Reshaping an antibody against a bacterial SseB domain protein

The starting design is an antibody Fv that sits across several strands and a short loop of a bacterial SseB N-terminal domain-containing protein. Its heavy chain makes most of the contacts, while its light chain meets the target around the loop. Every effect on binding here comes from a computed interface score rather than an experiment, and the structures are computed too.

Target sequence: MAAFIKQANTYFVALYPQSGGSGRINFYCADDYRLYVIFTEDAASSTNTFNAGTKTGVAYADIVHFPYYIDLARNEKPVNVTFNPDATPPRFVIHSNEPIGEGEM

Starting design: VH: QVHLEESGGGLVKPGGSLRLSCVASGFTFSEDDMSWIRQAPGKGLEWLSYILPFGISSSNADSMKGRFTISRDNARSSLYLQVHSLRVEDTAVYYCARGPMDFPNNTYFFDHWGQGTLVTVSS VL: QSALTQPPSASGTPGQRVTISCSGSSSNFGDQYVHWYQQLPGTAPKLLIYSDNKRPSGVPDRFSGSRSGTSASLAISGLRSEDEADYYCAANASEDDPFVFGTGTKVTVL

Computed backbone of the complex, before any changes:
């Protein structure tokens, strides 16, 4: 299955202030796809997964990068998610609607 | 404590419609997936529909598409199922359920259920 | 059409161990985690086991789950009369049926 792009229609942000802090951003995408990004202090000990039955991706990121994800989500309209479920492990990219164009930047 | 309470069941004629409700308490309702599941008398459990947090998107079982509409009102901590074109075989107890995620295993399960509301479809 | 298969019944005497199998009818169910629900007579289902073998708070440790390939199993050790109930497995199956239940097993305590 080739990689595919789904526009994120909206997102949800949760911050958990106890025990050193953690967070989650849920990207709710077209065609019932969703990506949960789990922010922890030890993201490298976890692996990405994709469940085709529920069209749900789970990815892990370091909590120190949380503000960059928030900045992208708040400032880019619309945000897209590229899903690559056949990568090992599954791979996801959260990106702007239009790639920075060749020859324009 | 998490509590879910269904209502809106009753006797209805074939072809009729009902609106089922589920009131939630004891958790942040808007943040969780919610589902409707039914059980015909003497039969097993059948998942019907889910709705994502915040009511952004929903999905129905294939057999229910076009007849059932799930919705939520997060301000009232309430989940709804609008059922149309009811048939005798839709007679069942209808449950609402909370469906959290086990993130490491990427799997959804139903950790709390309401008591159910009975829908009887009869001439 | 992709219900999970369970035996229709199982029985034991108090103190015995009872096992209930749950198997997928296709490869789409083979990689999915299995959950178990208990339904006492006249009541709503209750979560018993999730993610193959995890026990939620309040569920006695005499209930256990295990998984082998496309087959899952619920074991009840030290069977008690209050365990007389219907038991259902469940999984996230496919995009057409993202939540599928097993056919159910009635456990009778003799």
């Amino acid at each position: 299955m080739a990689a595919f792009i789904k526009q994120a229609n909206t997102y949800f942000v949760a911050l958990y202030p106890q025990s050193g802090g953690s967070g989650r951003i849920n990207f709710y995408c077209a065609d019932d796809y969703r990506l949960y990004v789990i922010f922890t202090e030890d993201a490298a000990s976890s692996t990405n997964t994709f469940n085709a039955g529920t069209k749900t991706g789970v990815a892990y990121a370091d909590i120190v990068h949380f503000p960059y994800y928030i900045d992208l989500a708040r400032n880019e309209k619309p945000v897209n998610v590229t899903f690559n479920p056949d990568a090992t492990p599954p791979r996801f990219v959260i990106h702007s609607n239009e790639p920075i164009g060749e020859g324009e930047m | 404590q998490v509590h879910l309470e269904e209502s809106g069941g009753g006797l209805v004629k074939p072809g009729g419609s009902l609106r089922l409700s589920c009131v939630a308490s004891g958790f942040t309702f808007s943040e969780d997936d919610m589902s409707w599941i039914r059980q015909a008398p003497g039969k097993g459990l059948e998942w019907l529909s889910y709705i994502l947090p915040f009511g952004i998107s929903s999905s129905n079982a294939d057999s229910m598409k076009g007849r059932f509409t799930i919705s939520r009102d997060n301000a009232r901590s309430s989940l709804y199922l609008q059922v149309h074109s009811l048939r005798v075989e839709d007679t069942a107890v209808y449950y609402c359920a909370r469906g959290p995620m086990d993130f490491p295993n990427n799997t959804y399960f139903f950790d709390h259920w309401g008591q159910g509301t009975l829908v009887t479809v009869s001439s | 059409q992709s219900a999970l298969t369970q035996p229709p019944s199982a029985s034991g005497t108090p103190g015995q161990r009872v096992t209930i199998s749950c198997s997928g009818s296709s490869s789409n169910f083979g990689d999915q985690y299995v959950h178990w629900y208990q339904q006492l007579p006249g009541t709503a289902p209750k979560l018993l086991i999730y993610s193959d073998n995890k026990r939620p708070s309040g569920v006695p440790d005499r209930f256990s789950g295990s998984r082998s390939g496309t087959s899952a199993s619920l074991a009840i050790s030290g069977l008690r009369s209050e365990d007389e109930a219907d038991y259902y497995c469940a999984a996230n199956a496919s995009e057409d049926d993202p939540f599928v239940f097993g056919t159910g097993t009635k456990v009778t305590v003799l």

H: and L: mark the antibody's heavy and light chains, each numbered sequentially, and unprefixed residues belong to the target. Each round makes replacements in the reference, the best design so far.

Q: What comes of changing H:asparagine 106 to glutamine and H:tyrosine 108 to serine? In CDR-H3, H:Asn106 hydrogen-bonds with Thr49, Asn51 and Thr56 and rests on Val58. H:Tyr108 hydrogen-bonds with Arg34 and Tyr36.

A: The variant is far inferior by the score, and no reliable pose emerges. A longer amide may misalign the bonds, or the lost ring may leave a gap.

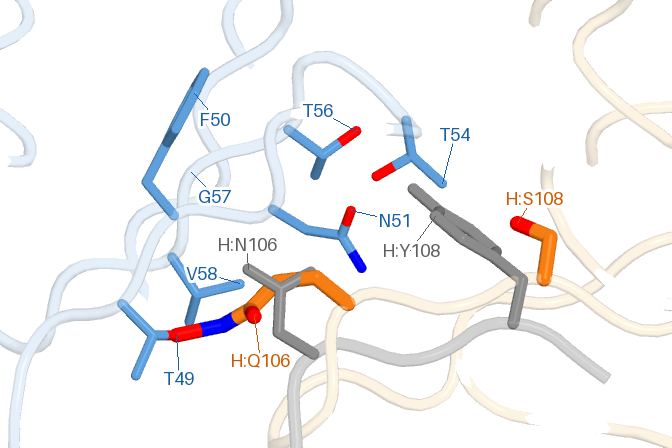
H:asparagine 106 to glutamine and H:tyrosine 108 to serine near Thr49, Asn51 and Thr56, with old side chains gray, new ones orange and target residues blue. In every panel, a dashed line is a polar contact in that particular model; the text counts only contacts that most of the models share.

Q: How about H:tyrosine 50 to phenylalanine with L:asparagine 92 to arginine? H:Tyr50 grazes Arg34, and L:Asn92 lies against Thr54.

A: By the score this is far inferior, with no dependable placement. A long, positive arginine may fit poorly near Lys55, though either replacement could be responsible.

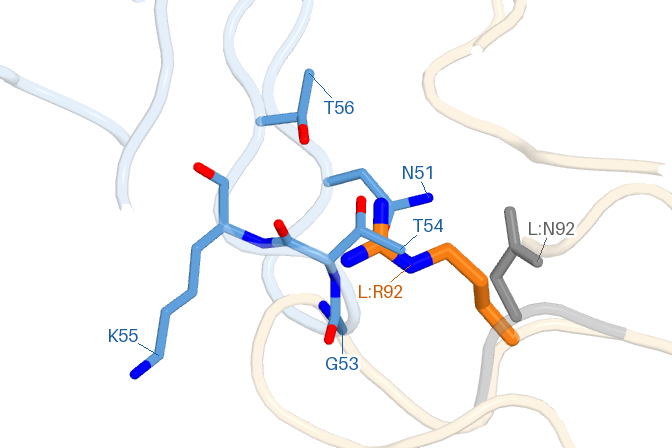
L:asparagine 92 to arginine, overlaid on the earlier pose near Thr54 and Lys55.

Q: What follows from H:leucine 52 to phenylalanine, H:serine 59 to asparagine and H:phenylalanine 103 to tyrosine? H:Leu52 touches Arg34, H:Ser59 has no lasting contact, and H:Phe103 nestles among Arg24, Tyr36, Ile38 and Val58.

A: The score is about level, so the reference stays. H:Phe52 reaches Tyr28 and Asp32, while H:Tyr103 gives up Val58 and hydrogen-bonds with Arg24 and, through its backbone, Tyr60. Extra contacts need not improve predicted binding.

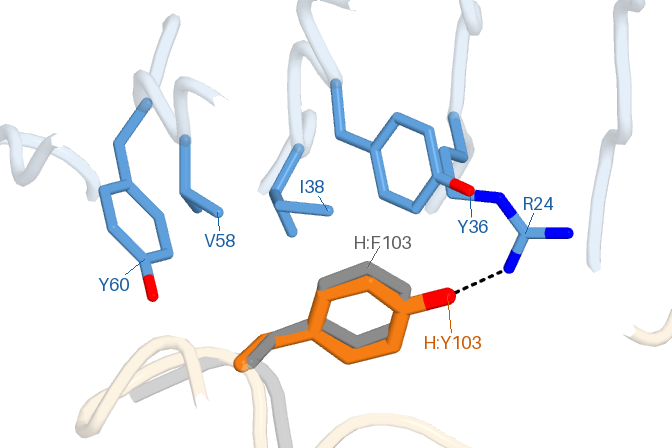
H:phenylalanine 103 to tyrosine among Arg24, Tyr36 and Ile38.

Q: And H:phenylalanine 103 to tryptophan, H:asparagine 106 to valine and L:proline 98 to tyrosine? The first two hold the strands around Val58, and the proline brushes Gly53 and Thr54.

A: The score rates this far inferior, and the pose is uncertain. Valine cannot make asparagine's side-chain hydrogen bonds, and the larger rings may crowd the interface.

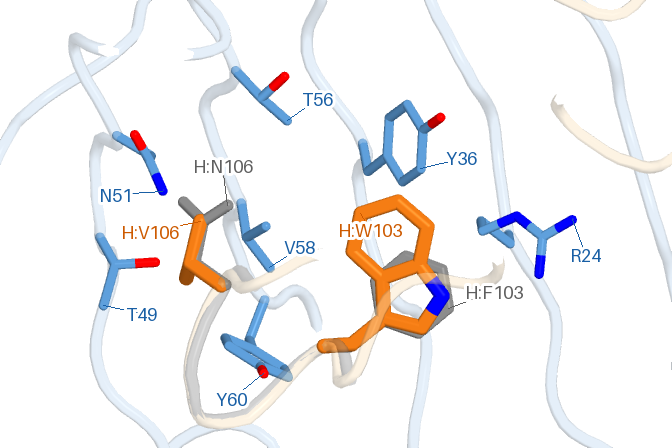
H:phenylalanine 103 to tryptophan and H:asparagine 106 to valine, overlaid on the earlier pose near Tyr36, Thr49 and Val58.

Q: What about H:leucine 52 to glutamine, H:tyrosine 108 to phenylalanine and L:glycine 30 to alanine? Both heavy-chain residues lean on Arg34, the tyrosine also meeting Tyr36 and Thr54. The glycine has no regular partner.

A: Superior by the score, this becomes the reference. H:Gln52 keeps Arg34 and hydrogen-bonds to the Asp32 backbone. H:Phe108 loses the hydroxyl's bonds but covers Arg34, Thr54 and Thr56, suggesting that the ring matters more than its hydroxyl.

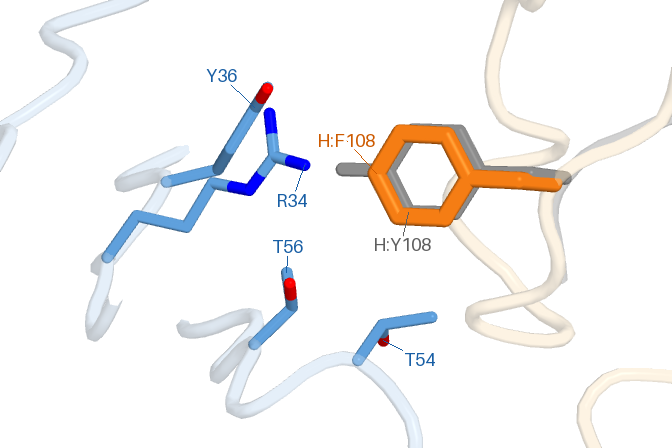
H:tyrosine 108 to phenylalanine beside Arg34, Tyr36 and Thr56.

Q: How do H:tyrosine 50 to asparagine and H:asparagine 106 to methionine fare? The tyrosine skims Asp32, Arg34 and Thr54, while H:Asn106 bonds with Thr49, Asn51 and Thr56.

A: They are far inferior by the score. H:Asn50 has no steady contact. H:Met106 still packs and makes backbone bonds, but loses the hydrogen bonds to Thr49 and Thr56, a plausible part of the cost.

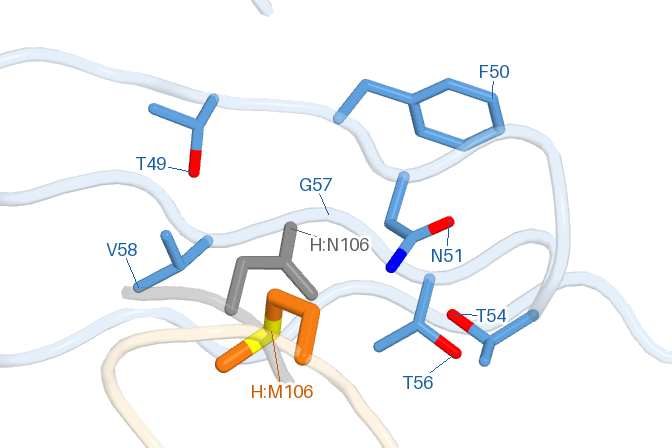
H:asparagine 106 to methionine near Thr49, Thr56 and Val58.

Q: What happens with H:methionine 101 to leucine and L:serine 94 to aspartate? The methionine spans Tyr36, Thr56 and Val58, and the serine just reaches Gly53.

A: The pair is superior by the score and carries forward. H:Leu101 packs only against Tyr36, and L:Asp94 grazes Ala52 and Gly53. These contacts do not explain the gain.

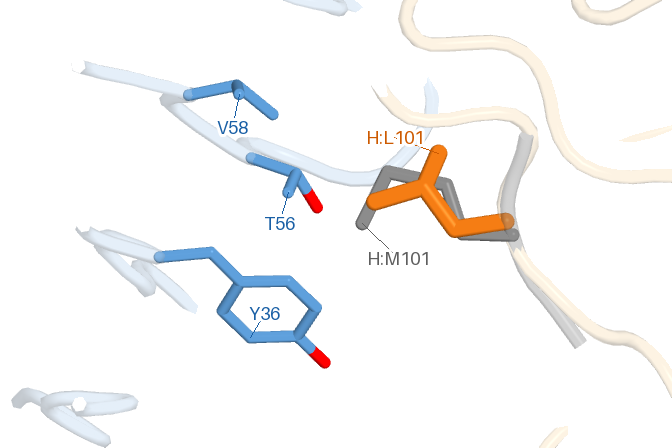
H:methionine 101 to leucine beside Tyr36, Thr56 and Val58.

Q: What of H:isoleucine 56 to glycine and H:proline 104 to serine? The isoleucine rests on Thr10 and Tyr28, and the proline brushes Thr49 and Tyr60.

A: The score hardly moves, and neither is kept. H:Gly56 loses both contacts, so that packing seems dispensable. H:Ser104 still skims Tyr60.

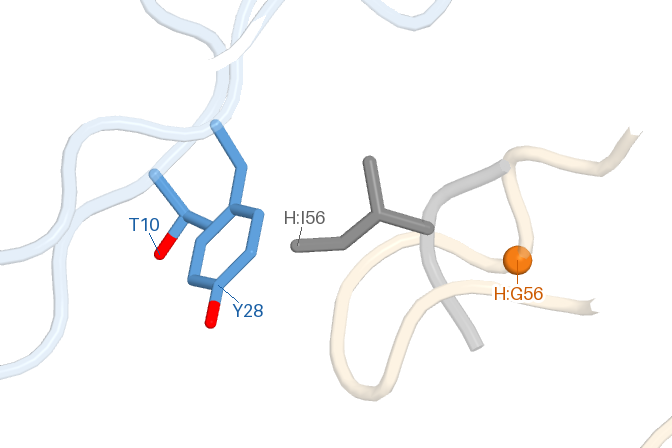
H:isoleucine 56 to glycine near Thr10 and Tyr28.

Q: How does the design take H:glutamate 31 to leucine and H:aspartate 33 to tyrosine? H:Glu31 lies on Phe12, and H:Asp33 forms a salt bridge with Arg34.

A: It is far inferior by the score and cannot be placed reliably. Putting a bulky, neutral ring where the arginine's charge partner was is a likely cause.

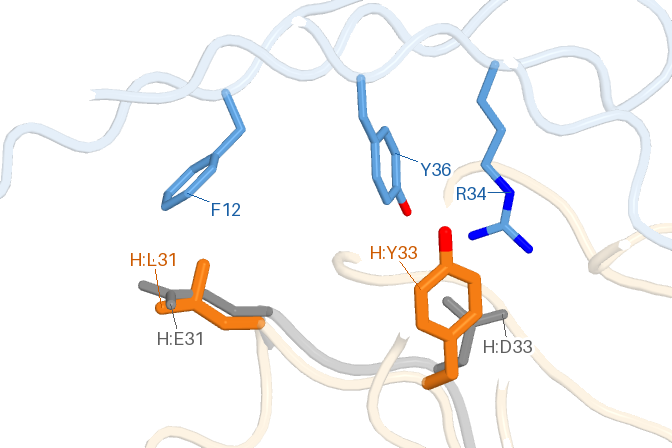
H:glutamate 31 to leucine and H:aspartate 33 to tyrosine, overlaid on the earlier pose near Phe12 and Arg34.

Q: And H:phenylalanine 54 to glycine with L:asparagine 28 to aspartate? The ring covers Phe12 and Tyr28, while the asparagine has no lasting contact.

A: The score is roughly tied, leaving the reference unchanged. The ring's packing vanishes, perhaps offset by new salt bridges from H:Glu31 to Arg24 and L:Glu95 to Lys55.

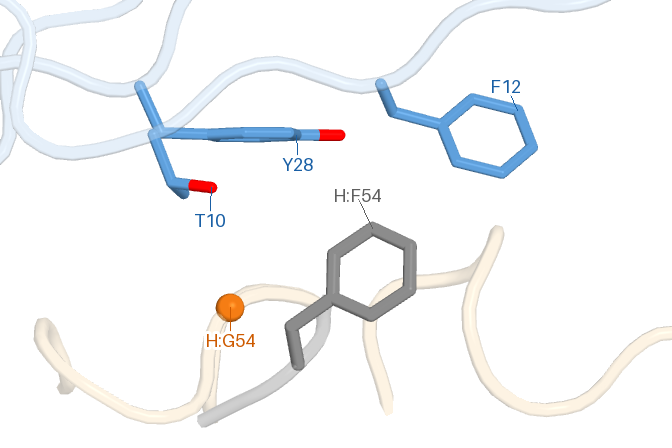
H:phenylalanine 54 to glycine beside Phe12 and Tyr28.

Q: What comes of H:glutamine 52 to arginine, H:isoleucine 56 to glycine and L:tyrosine 33 to proline? The glutamine meets Asp32 and Arg34, the isoleucine Thr10 and Tyr28, and the tyrosine nothing consistently.

A: This scores about the same and is set aside. H:Arg52 packs against Tyr28, Asp32 and Arg34 and bonds to the backbones of the target's Cys29 and Tyr33, possibly balancing the lost contacts.

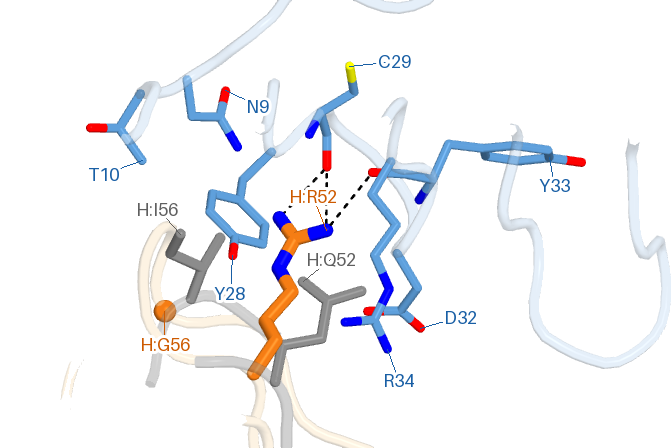
H:glutamine 52 to arginine and H:isoleucine 56 to glycine near Tyr28, Asp32 and Arg34.

Q: How about H:aspartate 33 to asparagine and H:proline 104 to alanine? The aspartate pairs with Arg34, and the proline lightly meets Thr49 and Tyr60.

A: By the score, the result is inferior. H:Asn33 only grazes Arg34, and H:Ala104 skims Tyr60. Asparagine keeps aspartate's size without its charge, which points to the missing salt bridge.

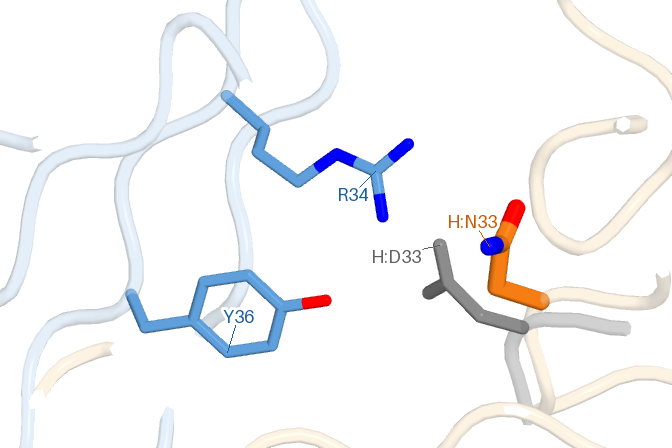
H:aspartate 33 to asparagine beside Arg34 and Tyr36.

Q: What follows from H:glutamate 31 to aspartate and H:aspartate 33 to isoleucine? Their respective partners are Phe12 and Arg34.

A: This round is inferior by the score. H:Asp31 keeps Phe12, but H:Ile33 and H:Phe108 both lose Arg34. A new hydrogen bond from H:Gln52 to that arginine apparently cannot compensate.

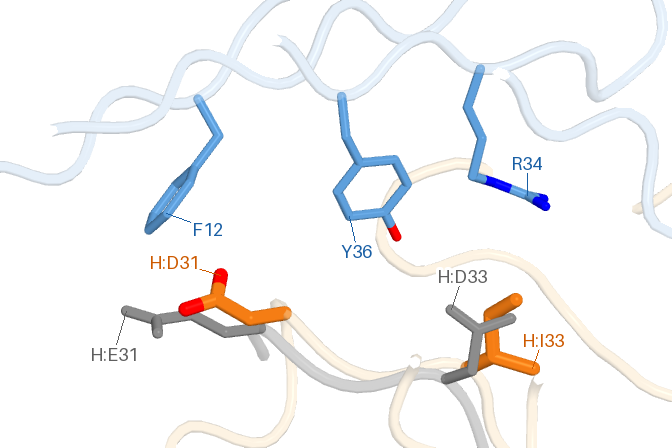
H:glutamate 31 to aspartate and H:aspartate 33 to isoleucine near Phe12 and Arg34.

Q: What about H:tyrosine 50 to isoleucine, L:proline 98 to alanine and L:phenylalanine 99 to tyrosine? H:Tyr50 brushes Arg34 and the target loop, where L:Pro98 rests on Gly53 and L:Phe99 on Thr54.

A: The trio proves inferior by the score. Of their contacts, only a faint one between L:Ala98 and Gly53 survives, suggesting a looser fit around the loop.

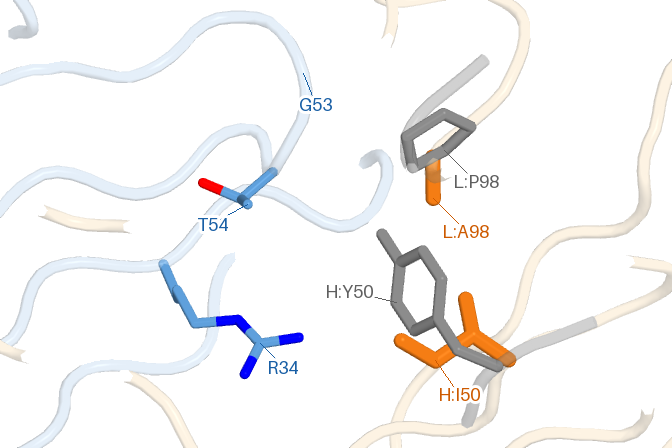
L:proline 98 to alanine and H:tyrosine 50 to isoleucine near Arg34, Gly53 and Thr54.

Q: How do H:tyrosine 50 to threonine, H:proline 104 to serine and H:asparagine 106 to tyrosine fare? The tyrosine skims Arg34 and the loop, the proline Thr49 and Tyr60. The asparagine bonds with Thr49, Asn51 and Thr56.

A: The score finds them far inferior, and no trustworthy pose results. A large ring probably cannot reproduce asparagine's compact bonding, though losing H:Tyr50 may also hurt.

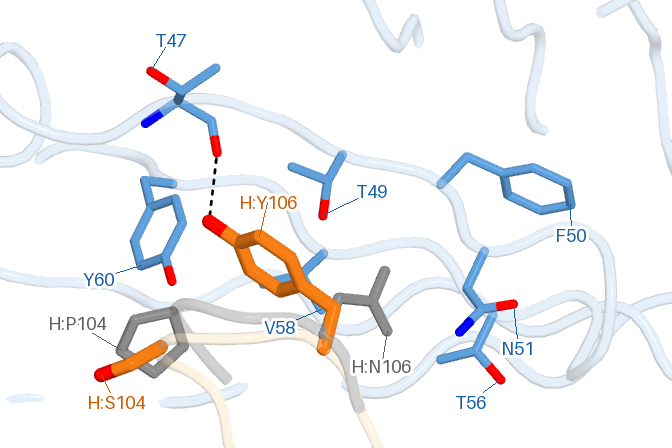
H:asparagine 106 to tyrosine and H:proline 104 to serine, overlaid on the earlier pose near Thr49, Asn51 and Tyr60.

Q: What happens with H:serine 57 to glycine and L:alanine 93 to glycine? The serine hydrogen-bonds to Asp32, and the alanine grazes Gly53.

A: The variant is superior by the score and becomes the reference. H:Gly57 loses the serine's bond, while L:Gly93 gains a backbone-to-backbone hydrogen bond with Gly53. Glycine's flexibility may let the two loops settle together.

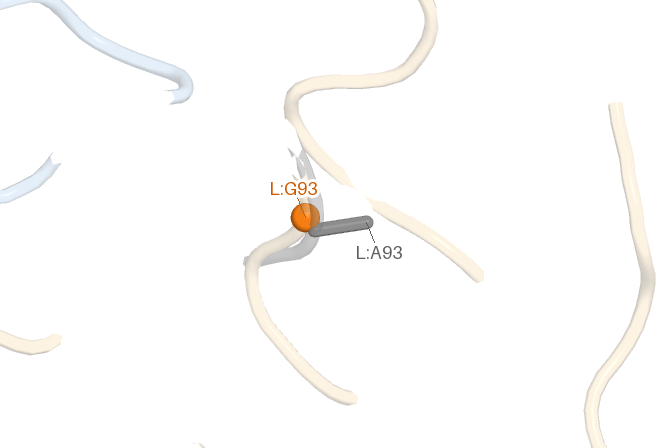
L:alanine 93 to glycine, with no target residue near enough to be drawn.

That design is the best overall, far superior to the start by the score and confidently modelled. It carries H:Gln52, H:Gly57, H:Leu101, H:Phe108, L:Ala30, L:Gly93 and L:Asp94, none tested alone.

Final design: VH: QVHLEESGGGLVKPGGSLRLSCVASGFTFSEDDMSWIRQAPGKGLEWLSYIQPFGIGSSNADSMKGRFTISRDNARSSLYLQVHSLRVEDTAVYYCARGPLDFPNNTFFFDHWGQGTLVTVSS VL: QSALTQPPSASGTPGQRVTISCSGSSSNFADQYVHWYQQLPGTAPKLLIYSDNKRPSGVPDRFSGSRSGTSASLAISGLRSEDEADYYCAANGDEDDPFVFGTGTKVTVL

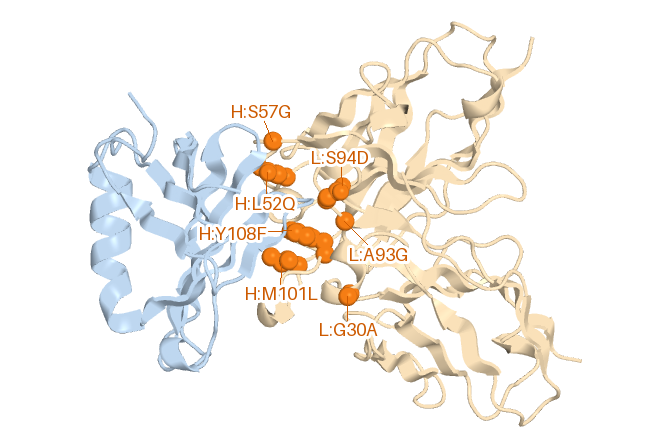
The final complex, with the target pale blue, the antibody pale orange and replaced side chains as orange spheres.

For this target, the predictions favor a negative charge facing Arg34, supplied by H:Asp33, and a compact amide among Thr49, Asn51 and Thr56, supplied by H:Asn106. They favor aromatic rings against the strands, as at H:Phe103 and H:Phe108, with H:Leu101 on Tyr36 and a hydrogen-bond donor such as H:Gln52 near Asp32. Around Gly53 and Thr54, they favor a close fit from H:Tyr50, L:Asn92, L:Gly93, L:Pro98 and L:Phe99. The packing by H:Phe54 and H:Ile56 looks more negotiable.

The changes to avoid are neutralizing H:Asp33 and replacing H:Asn106 or H:Tyr50. Every variant that does so has poorer predicted binding, although each also carries other replacements.